# Changes to a minibinder against a phosphoesterase

The target was a phosphoesterase from the Bacteroidota/Chlorobiota group.

Target sequence: MLIGLIADSHDHVRHIQKAVKIFKERNVELVLHAGDFCSPFTIPPFEGLTLKGVFGNNDGDHYLILQKFSEIGATHLGSFGEVTADQKTIALYHGTDMPITEALEQAGKYDVVVSGHTHEKKVEFVGNTLAVNPGTAHGFDGESSIALLDTDTMDVAFIELN

Starting binder sequence: MKLKEMYEKGQALKSASNEEIEKLLNEIVEEYAPNEEVKELGKKLIEEAKNGKYDTSYYDNYKIPEGEDEDDDIYYILLGILQRSLYIYYKIRR

All structures and binding changes described here were predicted by computer, and none was measured at the bench.

Mutant 1. We began with the starting design as the baseline and changed binder Leu3 to Val. In the first helix, this leucine rested against the target's Phe140. Predicted affinity was lower, so the baseline stayed. Valine still reached Phe140, but in the binder's fifth helix, Asp73 stopped packing on target Arg14 and Ile77 on target Asp11. The shorter side chain may have let the binder settle differently.

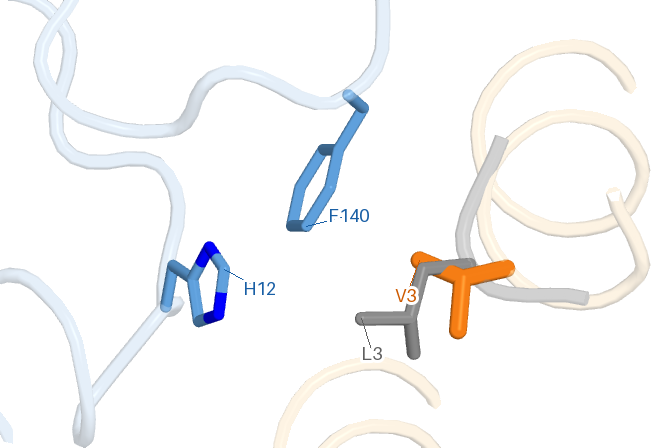
Binder Leu3 to Val beside target His12 and Phe140, with the old side chain in gray, the new one in orange and target residues in blue. Here and below, any dashes link polar atoms that lie close in one sampled model; the text follows the consensus of the predictions, so the two can differ.

Mutant 2. Next came Leu3 to Phe, Ile77 to Val and Ile92 to Lys. Leu3 and Ile77 both leaned on target Phe140, Ile77 also met target Asp11, and Ile92 had no lasting contact. The calculation disfavored the set. Phe3 and Val77 each touched Phe140, but Val77 missed Asp11, and binder Tyr7 came away from Phe140. The larger ring at position 3 may have crowded this cluster, though no single change could be blamed.

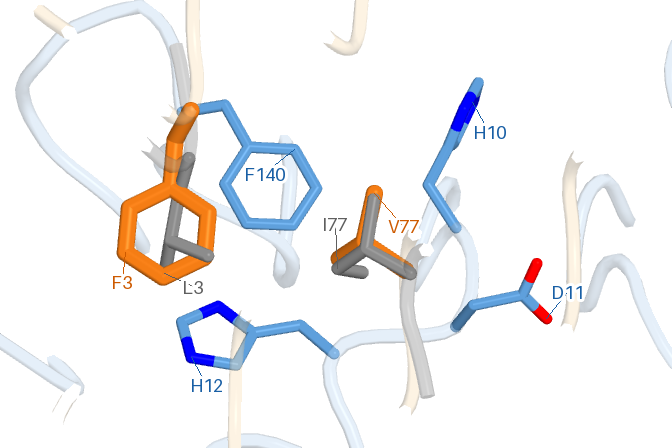
Binder Ile77 to Val and Leu3 to Phe, with target His10, Asp11, His12 and Phe140.

Mutant 3. This one combined Ile64 to Asn, Asp69 to Asn and Glu70 to Gln. Ile64, in a binder loop, lay against target Val13 and Pro45, Asp69 made a backbone hydrogen bond to target Arg14, and Glu70 held no steady contact. Predicted binding was essentially unchanged, and the baseline stood. Asn69 kept the backbone bond, while Asn64 traded nonpolar packing for a hydrogen bond to target Gln17, perhaps a roughly even exchange.

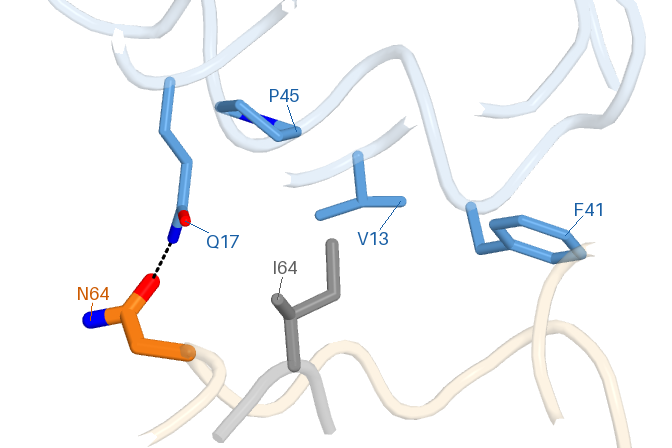
Binder Ile64 to Asn, with target Val13, Gln17, Phe41 and Pro45.

Mutant 4. In the binder's fifth helix, we changed Gln83 to Lys. The glutamine only brushed target Ser39, Pro40, Gly60 and Asp61. Predicted affinity was far lower, and the change was dropped. Lysine found no regular partner, even with Asp61 nearby. A charged group is costly to strip of water, and this spot probably could not repay that cost.

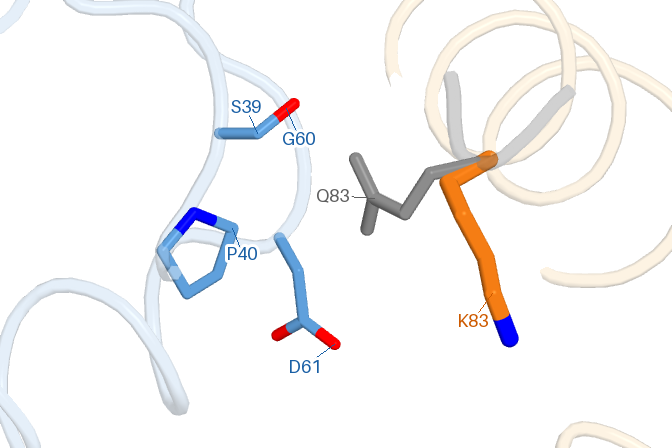
Binder Gln83 to Lys, with target Ser39, Pro40, Gly60 and Asp61.

Mutant 5. Here the change was Glu68 to Asp, at a binder loop position that grazed target Arg14. The calculation made little distinction between them, so glutamate remained. Aspartate grazed Arg14 too, and shortening such a peripheral side chain while keeping its charge apparently mattered little.

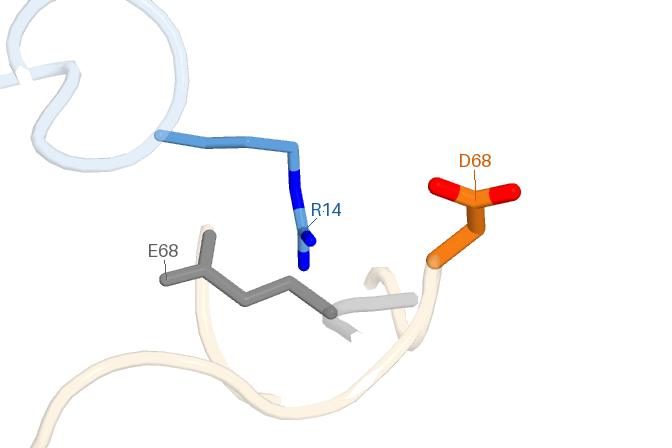
Binder Glu68 to Asp near target Arg14, with the old binder laid onto the new pose.

Mutant 6. We then tried Gly80 to Trp in the fifth helix, where glycine lightly touched target Asp11, Ser39 and Phe41. Predicted binding was much weaker, and we kept the glycine. Tryptophan formed no stable contact, and binder Ile77 lost its hold on target Phe140. The helix probably lay too close to the target here to admit a large ring.

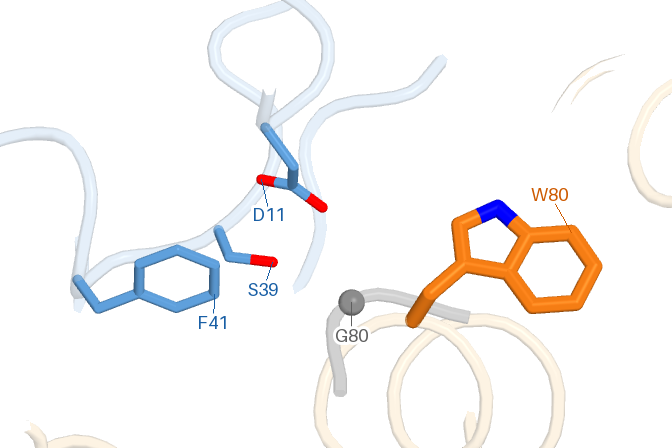
Binder Gly80 to Trp, with target Asp11, Ser39 and Phe41.

Mutant 7. Tyr59 to Lys, Ile64 to Leu and Glu68 to Pro went in together. Tyr59, in the fourth helix, skimmed target Phe41, while in the following loop Ile64 met target Val13 and Pro45 and Glu68 grazed target Arg14. This mutant was disfavored by the calculation. Lys59 only brushed target Gln67 and Lys68, neither new loop residue held a contact, and binder Thr56 left target Leu64. The whole stretch may have shifted, through any of the changes.

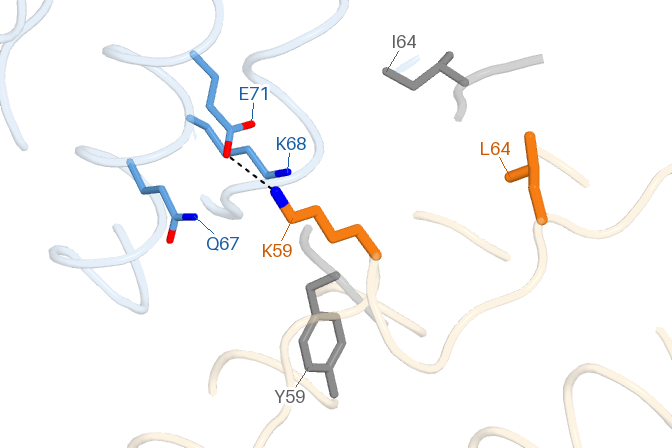
Binder Tyr59 to Lys and Ile64 to Leu, with target Gln67, Lys68 and Glu71 and the old binder laid onto the new pose.

Mutant 8. The changes were Lys4 to Val, Glu70 to Asn and Tyr76 to Leu. Lys4 lay along target Phe140 and formed a salt bridge with target Asp141, Tyr76 covered target Val13 and Phe41, and Glu70 had no regular partner. Predicted affinity came out lower, leaving the baseline in place. Leu76 retained both neighbors, but Val4 lost the salt bridge and scarcely reached Phe140. That loss was a plausible cause, although the smaller residue at 76 could have contributed.

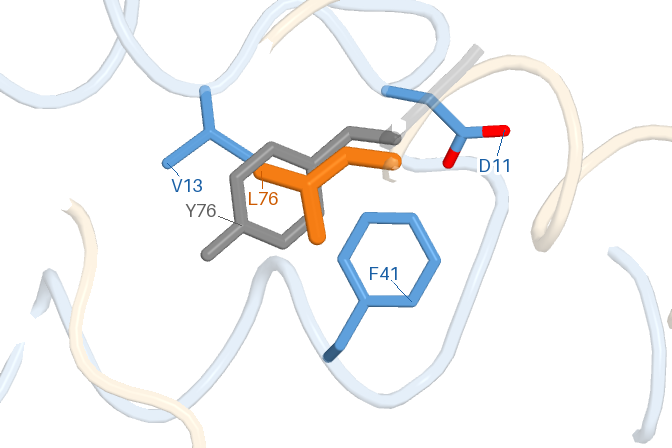
Binder Tyr76 to Leu, with target Asp11, Val13 and Phe41.

Mutant 9. In the fourth helix, we changed Asp60 to Thr. The aspartate formed a salt bridge with the target's Lys68. Predicted binding was stronger, and this became the baseline. Threonine packed against target Leu64 and Lys68. Elsewhere, binder Tyr54 gained a hydrogen bond to target Asp61, Tyr59 bonded backbone to backbone with target Phe41, and Tyr62 reached target Pro44. An exposed salt bridge can be worth little, and a small, partly nonpolar residue seemingly let this region sit closer.

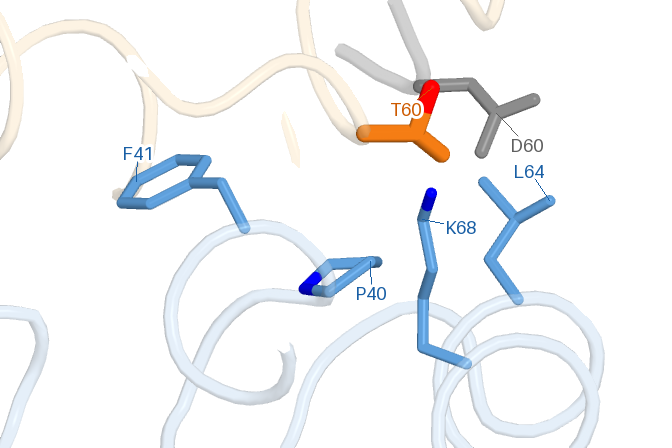
Binder Asp60 to Thr, with target Pro40, Phe41, Leu64 and Lys68.

Mutant 10. We returned Thr60 to Asp and added Gln83 to Lys and Arg84 to Tyr. Thr60 touched target Leu64 and Lys68. Gln83 now sat against target Pro40 and Gly60 and hydrogen bonded to the backbone of target Asp61. Arg84, in the same helix, paired with target Asp11 and touched target Cys38 and Gly60. Predicted affinity was much lower, and all were discarded. The binder could not be placed reliably, so no new contacts could be read. Asp60 and Lys83 had each been the poorer option before, leaving the share of Tyr84 unknown.

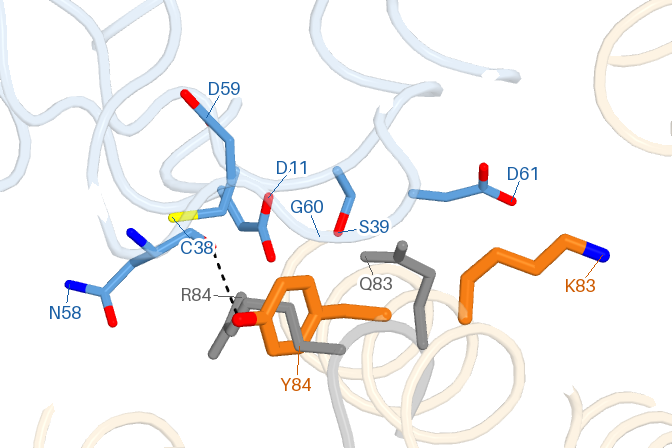
Binder Gln83 to Lys and Arg84 to Tyr, with target Asp11, Cys38, Ser39 and Asn58 through Asp61.

Mutant 11. This mutant carried Leu3 to Val, Gln11 to Glu and Glu68 to Ser. Leu3 rested on target Phe140, while Gln11, in the same helix, brushed target Asn58 and Glu68 brushed target Arg14. Predicted binding was weaker, so the baseline held. Ser68 made a backbone hydrogen bond to Arg14, and Glu11 grazed target His10. However, binder Lys4 lost its salt bridge to target Asp141, and Ile77 again left target Asp11. The echo of mutant 1 pointed to Val3 as a likely contributor.

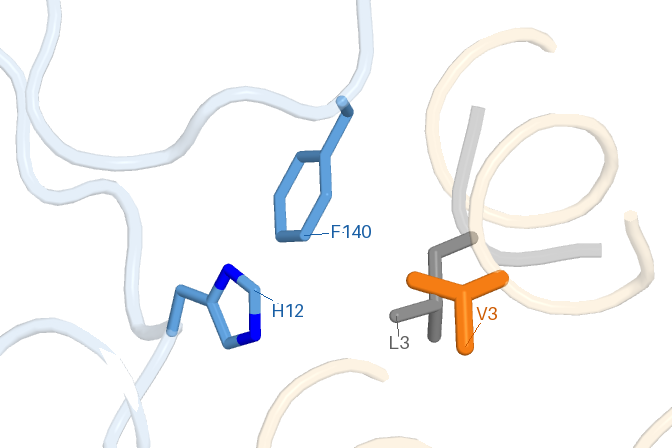
Binder Leu3 to Val, with target His12 and Phe140.

Mutant 12. We next combined Leu3 to Glu, Arg84 to Ala and Tyr87 to Ala. These residues had engaged the target's Phe140, Asp11 and Asp61, respectively. The calculation strongly disfavored the result. Glu3 still touched Phe140 and formed a salt bridge with target Arg14, but neither alanine held a contact, and binder Lys4 parted from target Asp141. Removing both long side chains from the fifth helix probably cost more than the new charge pair supplied.

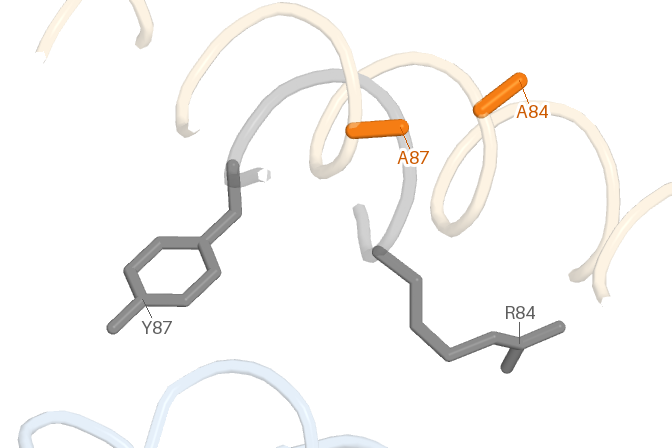
Binder Arg84 to Ala and Tyr87 to Ala, with the old binder laid onto the new pose.

Mutant 13. In the loop after the fourth helix, we changed Tyr62 to Leu. Tyrosine lay across target Val13, Pro44 and Pro45 and hydrogen bonded to target Gln17. Predicted affinity was about the same, and the change was not retained. Leucine touched Val13, Pro45 and target Phe41, while binder Thr60 and Asn61 gained hydrogen bonds to target Lys68. The loop seemed able to compensate for losing the tyrosine.

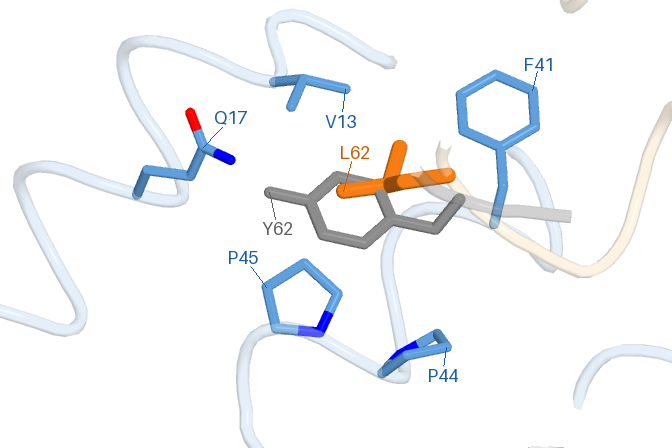
Binder Tyr62 to Leu, with target Val13, Gln17, Phe41, Pro44 and Pro45.

Mutant 14. Then came Tyr59 to Ser, at the residue whose backbone bonded to that of target Phe41. Predicted binding was weaker, and tyrosine stayed. Serine preserved the bond, but binder Gln83 no longer packed on target Pro40. The ring may have supported the neighboring structure, though the contacts did not fully explain the result.

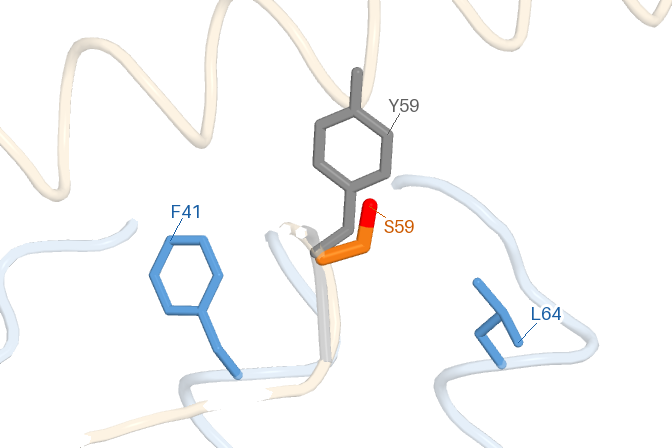
Binder Tyr59 to Ser, with target Phe41 and Leu64.

Mutant 15. We made Asn26 to Lys, Tyr62 to Pro and Gln83 to His. Asn26, in the second helix, had no lasting target contact. Tyr62 met target Val13, Gln17, Pro44 and Pro45, and Gln83 met target Pro40, Gly60 and the Asp61 backbone. The calculation favored this mutant, which became the baseline. His83 kept the backbone hydrogen bond and packed against target Ser39, Pro40 and Asp61, Pro62 settled on target Phe41, and Lys26 had no steady partner. A compact, largely uncharged ring may have suited position 83, and proline may have steadied the loop, but neither was tested alone.

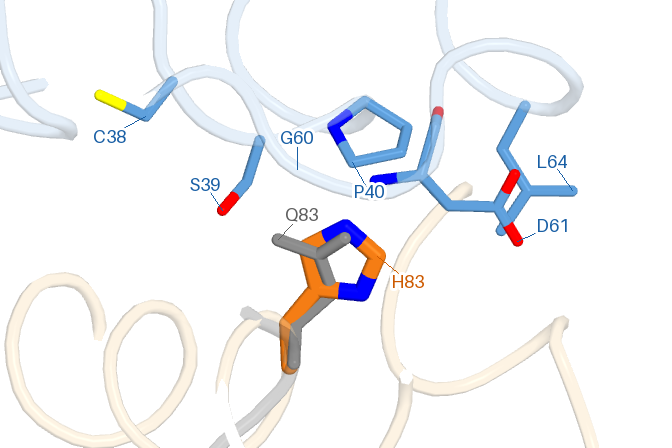
Binder Gln83 to His, with target Cys38, Ser39, Pro40, Gly60, Asp61 and Leu64.

Mutant 16. This one brought together Glu68 to Asp, Ile77 to Val and Lys91 to Val. Glu68 by now had no steady contact, Ile77 touched target Asp11 and Phe140, and Lys91, further along the fifth helix, grazed target Asp61. Predicted affinity was higher, and all were carried forward. Val77 kept both partners, while Asp68 and Val91 held none. Binder Tyr7 gained a hydrogen bond to target His10, and Asp73 gained one to target His12, although Asp69 lost its backbone bond to target Arg14. Valine may have allowed a closer approach, but it had also appeared in the disfavored mutant 2, so any benefit probably depended on context.

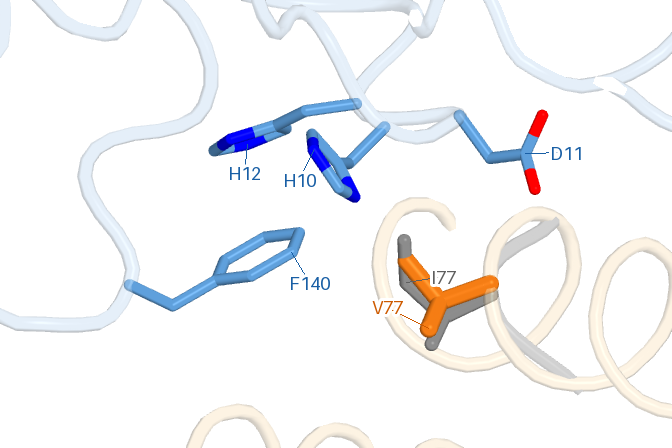
Binder Ile77 to Val, with target His10, Asp11, His12 and Phe140.

Mutant 17. In the first helix, we changed Lys14 to Gln. The lysine hydrogen bonded to target Asn58. Predicted binding hardly moved, and the baseline was kept. Glutamine also bonded to Asn58, suggesting that a polar partner sufficed here without a positive charge.

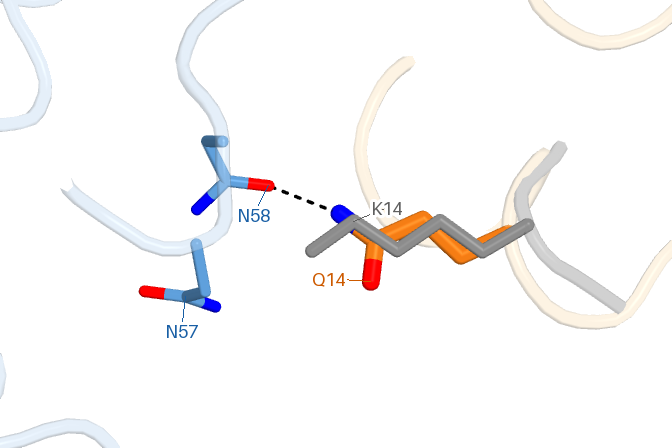
Binder Lys14 to Gln, with target Asn57 and Asn58.

The best design was therefore mutant 16, with a confidently modelled interface and far higher predicted affinity than the start. It carried Asn26 to Lys, Asp60 to Thr, Tyr62 to Pro, Glu68 to Asp, Ile77 to Val, Gln83 to His and Lys91 to Val.

Final binder sequence: MKLKEMYEKGQALKSASNEEIEKLLKEIVEEYAPNEEVKELGKKLIEEAKNGKYDTSYYTNPKIPEGDDEDDDIYYVLLGILHRSLYIYYVIRR

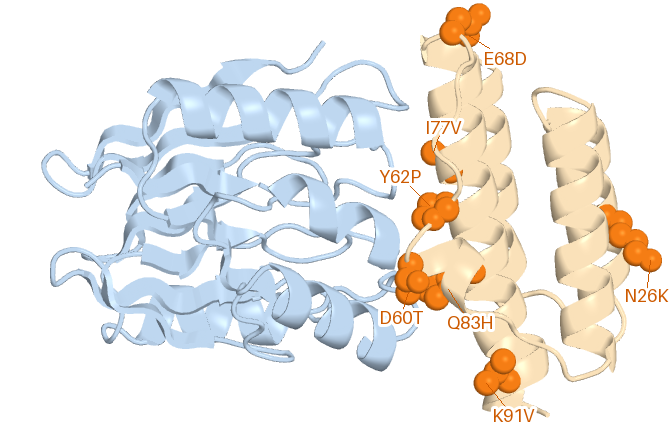
The whole final complex, with the target in pale blue, the binder in pale orange and side chains that differ from the start as orange spheres.

So what did this target want? Around its Phe140, the predictions favored nonpolar packing from binder Leu3, Tyr7 and Val77, with Lys4 pairing with target Asp141. Around its Phe41, the favored design placed Pro62, Tyr76 and Leu79, with tyrosine preferred to serine at 59. Beside its Leu64 and Lys68, small, neutral Thr60 was favored over aspartate.

The target's polar loops were met by binder Asp73 at His12 and Arg14, by Lys14 or Gln14 at Asn58, and by His83 and Tyr87 at Asp61. Binder Arg84 ended up bonding to the backbone of target Asn57 and Asn58. Binder positions 62 and 68 tolerated some variation.

The predictions argued against shrinking Leu3 to valine and, from combined changes only, against giving up Lys4, Arg84 or Tyr87. The clearest single changes to avoid were a bulky tryptophan at binder position 80 and a charged lysine at 83.